Target, a DUF1579 domain-containing protein from Sphingobacterium: MDQIAKQHLNHFIGTWDTDGIILETNNAPEVKIKGTDTYCWILDNSFLLHQANVMIGTSNSLTHEIIGYDVVRQHYSMQYYNNQGQSGFMNAILDNHLWTFTGTNLKFNGGFSKENNEFSGIWKQLTDHNIWSDFIHIKLTKR

Starting nanobody, numbered sequentially rather than by an antibody scheme: DVQLQASGGGSVQAGGSLRLSCVASQNIDSFNEVGWYRQVPGSQRERVALIHRFLNVYAGSVEGRFTISRDNAKNSIYLQMNNLKPEDSAVYYCRARLRRSYWGQGTQVTVSS

The predicted pose of the binder on its target:
């Protein structure tokens, strides 16, 4: 993996306590997210493995996500698989301490605290009015 | 424009099971959300179950009893409803959303005690 990309991904390494919310809507109450996120190097430090084990309300959600760096396209790649049989792909960029993850009409904006012991941000969805609306607020606290 | 057609409702005794189906007129694999909502007359539609790109969400009242699933090859969304209770009686609507929402016409579920 590119050395600068590896340096930036090293900030994720470890085990994190996760707290978040799925925001309420007119049709649904707020839903709490709580659990653990773990990041470790795999395949001789060629990729970062992200493992999420969270409760979404009272339902358990397990996700494995493999993170790499595409030197040609100059972005991070994110491939995920979960315990509901879903899988998908997102890209990420880091610009001036701001992490942006991007999927189809979906994005995350967030970053690390000054001491790298907290990672927090907001997932947003693109509405039919071409406005990015908050969907999930999330905070990871290093154990 | 996406057309959704819901089916599989009916009448059952408490403790019974039903499986709802919703067929989309075109591919919805890339949609951010697919889900089931229900409505009792005089109330707002409430979310029952949702598949988002990377997570599933259930209303607390149905967790452990209801399971949402999808079959992308058939452009279909399903709701398996087990251990049904009288309070589950409602019109059930499927929904698919990329940016705007598309709704099915609804299917009635009636659970007798």
């Amino acid at each position: 993996m590119d050395q600068i990309a590896k340096q930036h991904l090293n900030h994720f390494i470890g085990t994190w306590d996760t707290d978040g919310i799925i925001l309420e809507t007119n049709n649904a109450p707020e839903v709490k997210i709580k659990g653990t996120d773990t990041y470790c190097w795999i395949l001789d430090n060629s990729f970062l493995l992200h493992q999420a084990n969270v409760m979404i309300g009272t339902s358990n959600s397990l996700t494995h996500e493999i993170i790499g760096y595409d030197v040609v396209r100059q972005h991070y790649s994110m491939q995920y698989y979960n315990n509901q049989g879903q899988s998908g792909f997102m890209n990420a960029i880091l610009d001036n301490h701001l992490w942006t993850f991007t999927g189809t009409n979906l994005k995350f904006n967030g970053g690390f605290s000054k001491e790298n012991n907290e990672f927090s941000g907001i997932w947003k969805q693109l509405t039919d009015h071409n406005i990015w609306s908050d969907f999930i607020h999330i905070k990871l606290t290093k154990r | 424009d996406v057309q959704l057609q819901a089916s599989g409702g009916g009448s059952v005794q408490a403790g019974g099971s039903l499986r709802l189906s919703c067929v989309a007129s075109q591919n919805i694999d890339s949609f951010n959300e697919v889900g089931w909502y229900r409505q009792v007359p005089g109330s707002q539609r409430e979310r029952v179950a949702l598949i988002h790109r990377f997570l599933n969400v259930y209303a607390g009242s149905v967790e452990g009893r209801f399971t949402i699933s999808r079959d992308n090859a058939k452009n279909s969304i399903y709701l398996q409803m087990n251990n049904l209770k009288p309070e589950d009686s409602a019109v059930y609507y499927c929904r698919a959303r990329l940016r705007r929402s598309y709704w099915g016409q609804g299917t009635q579920v009636t659970v007798s005690s």

The site lies mostly on the target's strands. The binder's CDR2 rests on a hydrophobic patch that includes target I22, I56, Y80, L106, W123 and F135. CDR1 and CDR3 reach target T104, N105 and the stretch from Q125 to N130, while the framework meets loops around target N27 and T58.

All structures here come from models, and every binding effect is predicted from their interfaces rather than measured. Each variant changes binder residues in the parent, the best design so far.

Q: What happens with N32L/V34M/R97Y?

A: It underperforms the parent badly in silico. No reliable pose emerges, so any explanation is tentative. In the parent, binder N32 in CDR1 hydrogen-bonds to the backbone of target T104 and N105, which leucine's side chain cannot do. Binder R97 in CDR3 bonds to target Q125, and binder V34 has no steady contact.

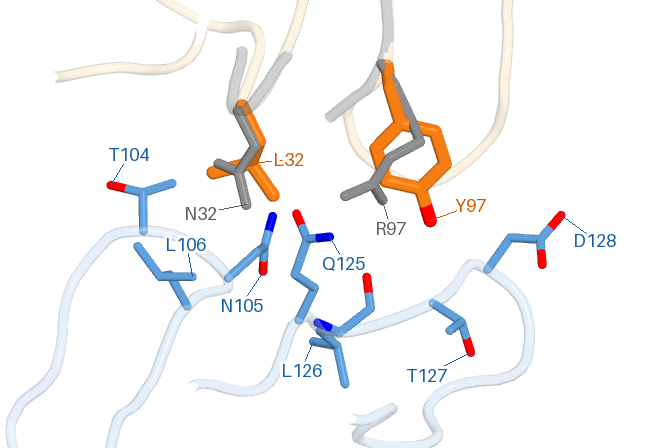
N32L and R97Y overlaid on the parent's pose near target T104, N105 and Q125, with old side chains gray, new ones orange and target residues blue. Throughout, dashed lines are the polar contacts of just the one model drawn; the description keeps to bonds found in a majority of the models.

Q: How does H52M/R53S/R97L fare?

A: This variant is expected to be a weaker binder. In CDR2, M52 keeps histidine's contact with target F135 but loses target L106 and the hydrogen bond to Q125. Binder S53 retains a backbone bond to target Y80, while L97 only grazes target Q125. Stripping polar partners from that glutamine may be the cost.

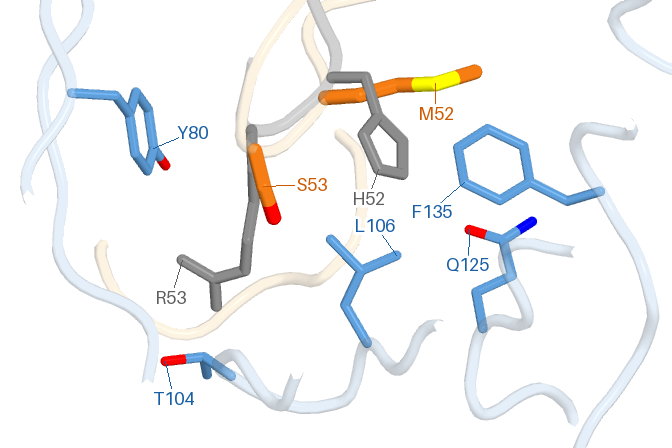
H52M and R53S beside target Y80, L106, Q125 and F135.

Q: What about H52R/N56V/L98D?

A: A much weaker binder is expected, and the complex cannot be modelled with confidence. Arginine puts a long, charged chain where binder H52 lay against target L106 and F135, plausibly a poor match. But binder N56, against target Q84, and the lightly touching L98 change too, so the cause stays open.

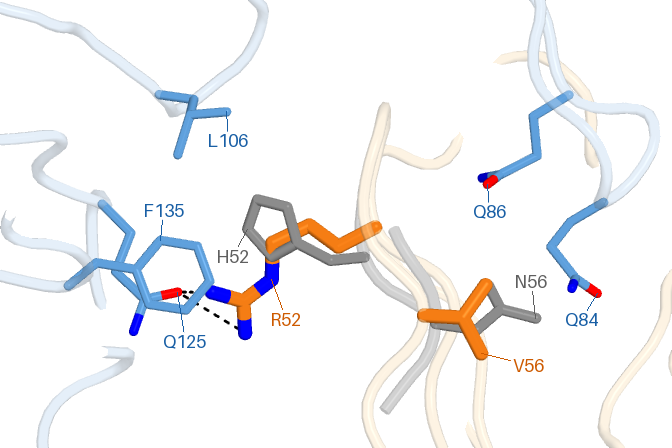
H52R and N56V near target Q84, Q86, L106 and F135.

Q: What does L55F do?

A: It outperforms the parent in silico and takes its place. Like leucine, the CDR2 phenylalanine contacts target I22 and I56, but it also reaches F135 and I136. Fuller coverage of this hydrophobic surface seems to outweigh the hydrogen bonds lost nearby, including binder E33's to target Q125.

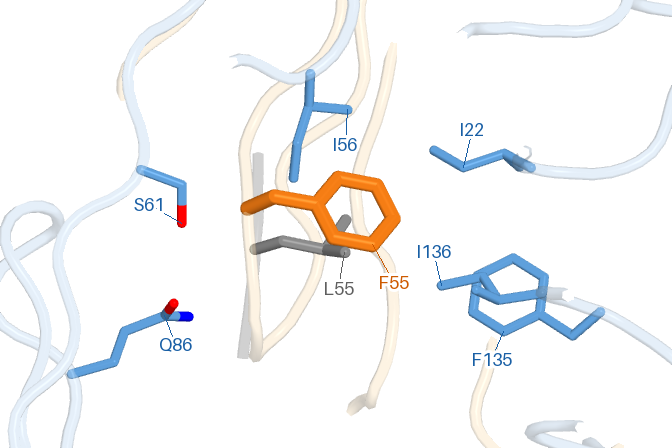
L55F among target I22, I56, F135 and I136.

Q: And I51S/H52V/L98N?

A: A weaker binder is expected. Binder S51 gains a hydrogen bond to target Q86, and V52 still touches target F135. However, N98 loosens leucine's contact with target N105, and binder N32 leaves target L106. The new bond may not repay the lost packing.

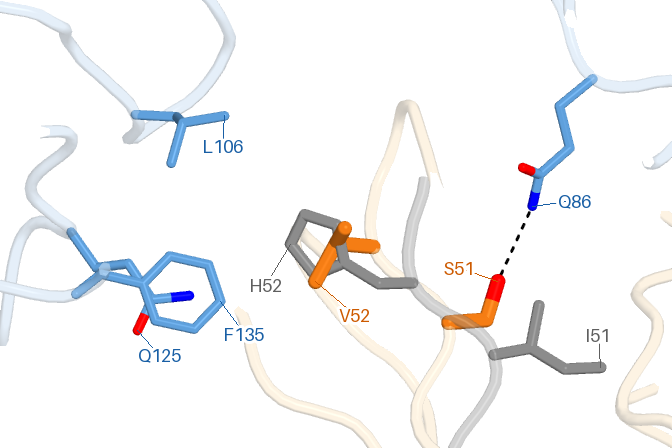
H52V and I51S with target Q86, L106, Q125 and F135.

Q: How does E33D/N56V/R97F compare?

A: It is expected to be a stronger binder and becomes the parent. Binder V56 stays against target Q84, giving up asparagine's bond to it while forming a backbone bond to target S59. Binder F97 packs against target Q125 instead of bonding to it, and N32 takes up that polar role. D33 has no steady contact, where glutamate had only a faint one. The gain belongs to the set, since no change is tested alone.

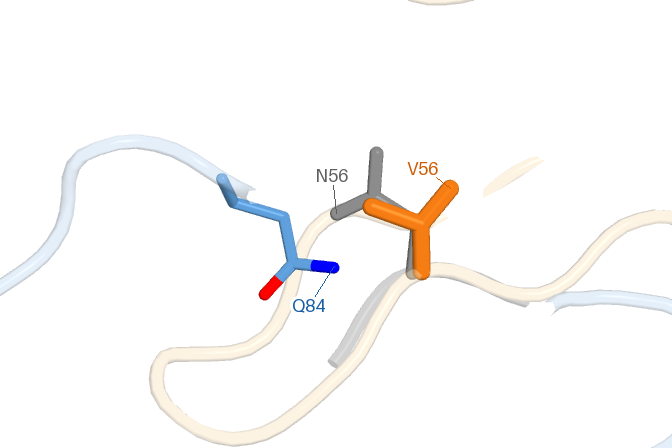
N56V next to target Q84.

Q: What comes of F55Y/R99D/R100K?

A: In silico it underperforms by a wide margin. Binder Y55 keeps phenylalanine's contacts, and position 100 only brushes target D128 either way. The clearest loss is in CDR3, where R99 lay along target L126 and T127 and hydrogen-bonded to D128's backbone and to N130. Aspartate gives up that grip and brings negative charge near target D128, a likely contributor.

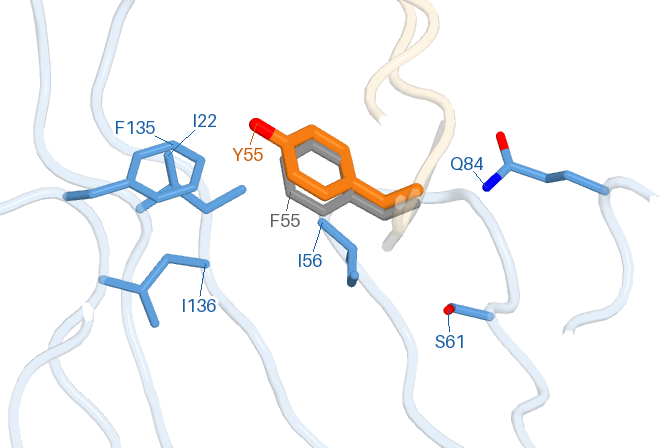
F55Y beside target I22, I56 and F135.

Q: What does H52F do by itself?

A: It underperforms in silico. The new ring meets target L106 and F135, just as histidine did. Elsewhere, binder D33 replaces N32 as the partner of target Q125, and binder V56 loses its bond to target S59. These shifts do not clearly explain the decline.

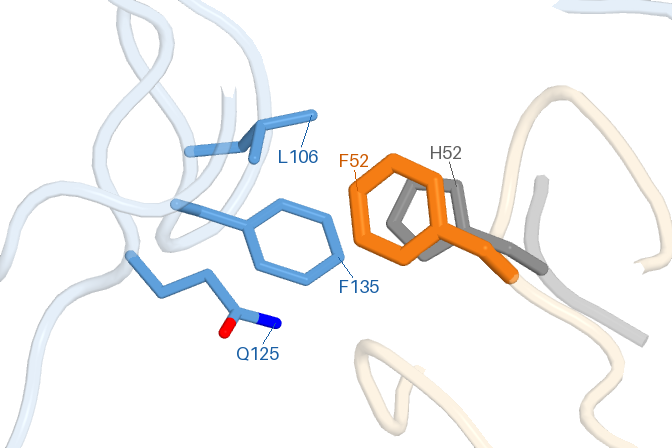
H52F with target L106, Q125 and F135.

Q: And F54R by itself?

A: This is expected to be a weaker binder. The CDR2 arginine forms a salt bridge with target E65 and leans on Y80, but abandons phenylalanine's contacts with target L106 and W123 and its backbone bond to S61. In this parent, charge pairing apparently cannot make up for those losses.

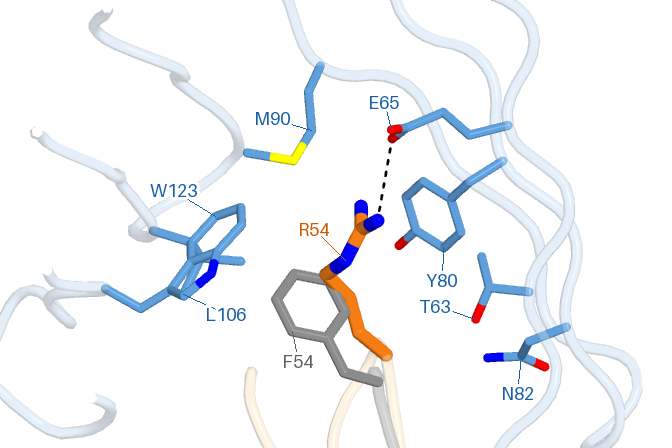
F54R among target E65, Y80, L106 and W123.

Q: Where does N32D/F55S/F97M lead?

A: It underperforms heavily in silico, and its pose is uncertain. Serine is too small and polar to cover target I22, I56 and F135 as binder F55 did. That may matter most, though binder N32 and F97, both partners of target Q125, are also replaced.

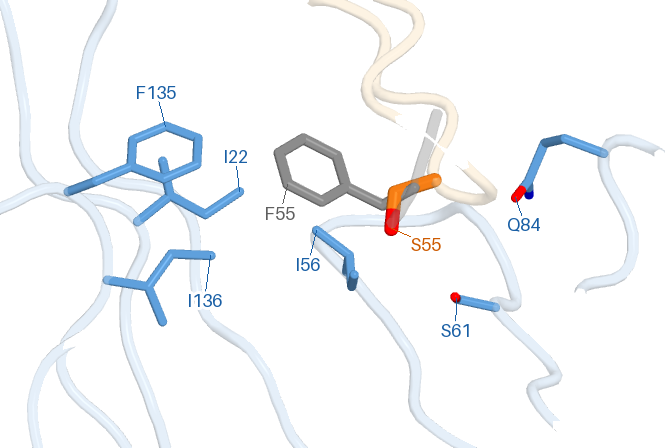
F55S overlaid on the parent's pose by target I22, I56 and F135.

Q: How about F54M/L98F/R99E?

A: The expectation is a weaker binder. Binder M54 preserves the packing on target L106 and W123, though not the bond to S61, and F98 reaches target T104. Binder E99 retains only target L126. As with R99D, an acid here loses the bonds to target D128 and N130, which may contribute.

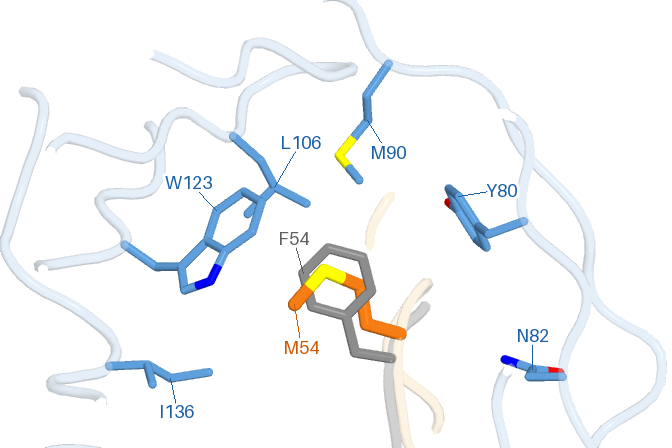
F54M near target Y80, L106 and W123.

Q: What is the effect of N32H/F54I/R100M?

A: It strongly underperforms the parent in silico. Binder H32 adds hydrogen bonds to the backbone of target N105 and L126, and M100 remains peripheral. But binder I54 rests on target Y80, leaving L106 and W123. The vacated hydrophobic surface probably counts for more than the added bonds.

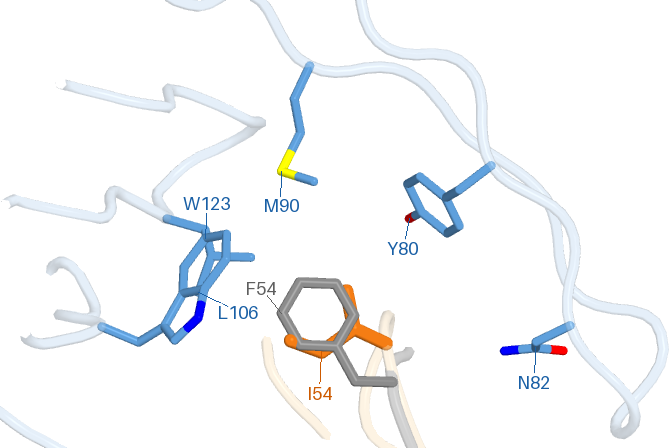
F54I with target Y80, L106 and W123.

Q: What does V57I do?

A: It performs about level with the parent in silico and is not kept. The slightly longer CDR2 side chain holds on to target V31 and adds I56, with no evident benefit.

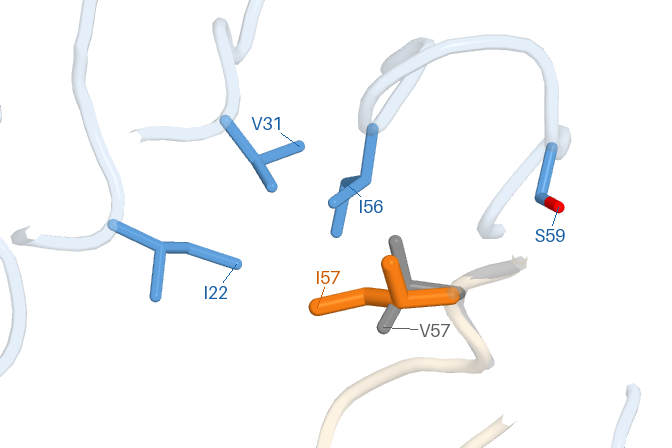
V57I beside target I22, V31 and I56.

Q: What happens with H52F/R53G/F54R?

A: It outperforms the parent in silico and is carried forward, although H52F and F54R each underperformed alone. Binder F52 now adds target Q125 and I136 to L106 and F135. Binder R54 pairs with target E65 while packing on both Y80 and W123, and its backbone bonds to N82. Binder G53 surrenders arginine's bonds to target N82 and T104, and F55 moves off target I22 and I56. Glycine's flexibility may let its neighbours settle, but R53G is never tested alone.

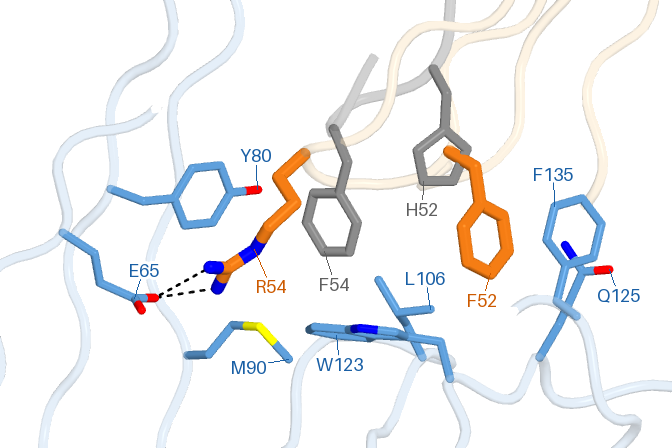
F54R and H52F among target E65, Y80, L106, W123 and F135.

Q: What about S30N/F52A/F55P?

A: It is expected to be a far weaker binder, and no dependable pose is found. The changes remove the rings of binder F52, which spanned target L106 and F135, and F55, which sat on target I33, W123 and I136. That probably empties the hydrophobic core, and proline may also distort CDR2. Binder S30's contact with target T104 could suffer too.

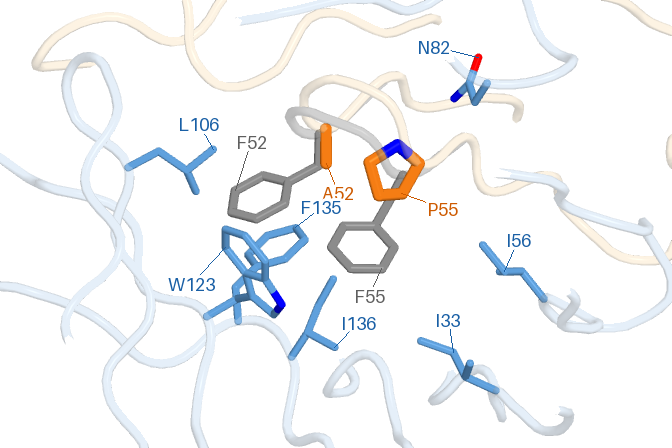
F52A and F55P overlaid on the parent's pose near target I33, L106, W123, F135 and I136.

The best design carries E33D/H52F/R53G/F54R/L55F/N56V/R97F. It far outperforms the starting nanobody in silico, with a confidently modelled interface.

Final sequence: DVQLQASGGGSVQAGGSLRLSCVASQNIDSFNDVGWYRQVPGSQRERVALIFGRFVVYAGSVEGRFTISRDNAKNSIYLQMNNLKPEDSAVYYCRAFLRRSYWGQGTQVTVSS

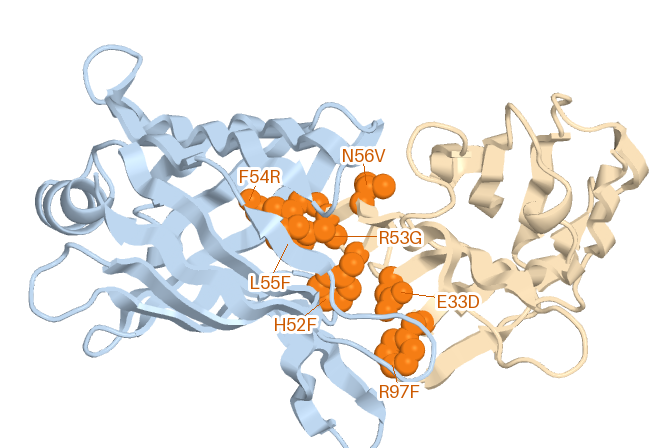
The whole final complex, with the target pale blue, the binder pale orange and side chains that differ from the start as orange spheres.

Q: What does this target want from a binder?

A: The predictions favor a CDR2 that covers the hydrophobic patch around target L106, W123, F135 and I136. Phenylalanine at binder position 55 has the most direct support. F52 and R54, the latter reaching target E65 while still lying on W123, are favored only as a set with G53. Valine suffices at binder position 57.

Around that core, the favored design keeps binder N32 bonded to target T104, D33 and F97 at target Q125, and R99 along target L126 to N130. Its framework contacts near target N27 and T58 persist but were never varied.

The predictions argue against small residues at binder 52 and 55, acids at 99, and trading hydrophobic packing for extra polar bonds, though much of that evidence comes from combined changes.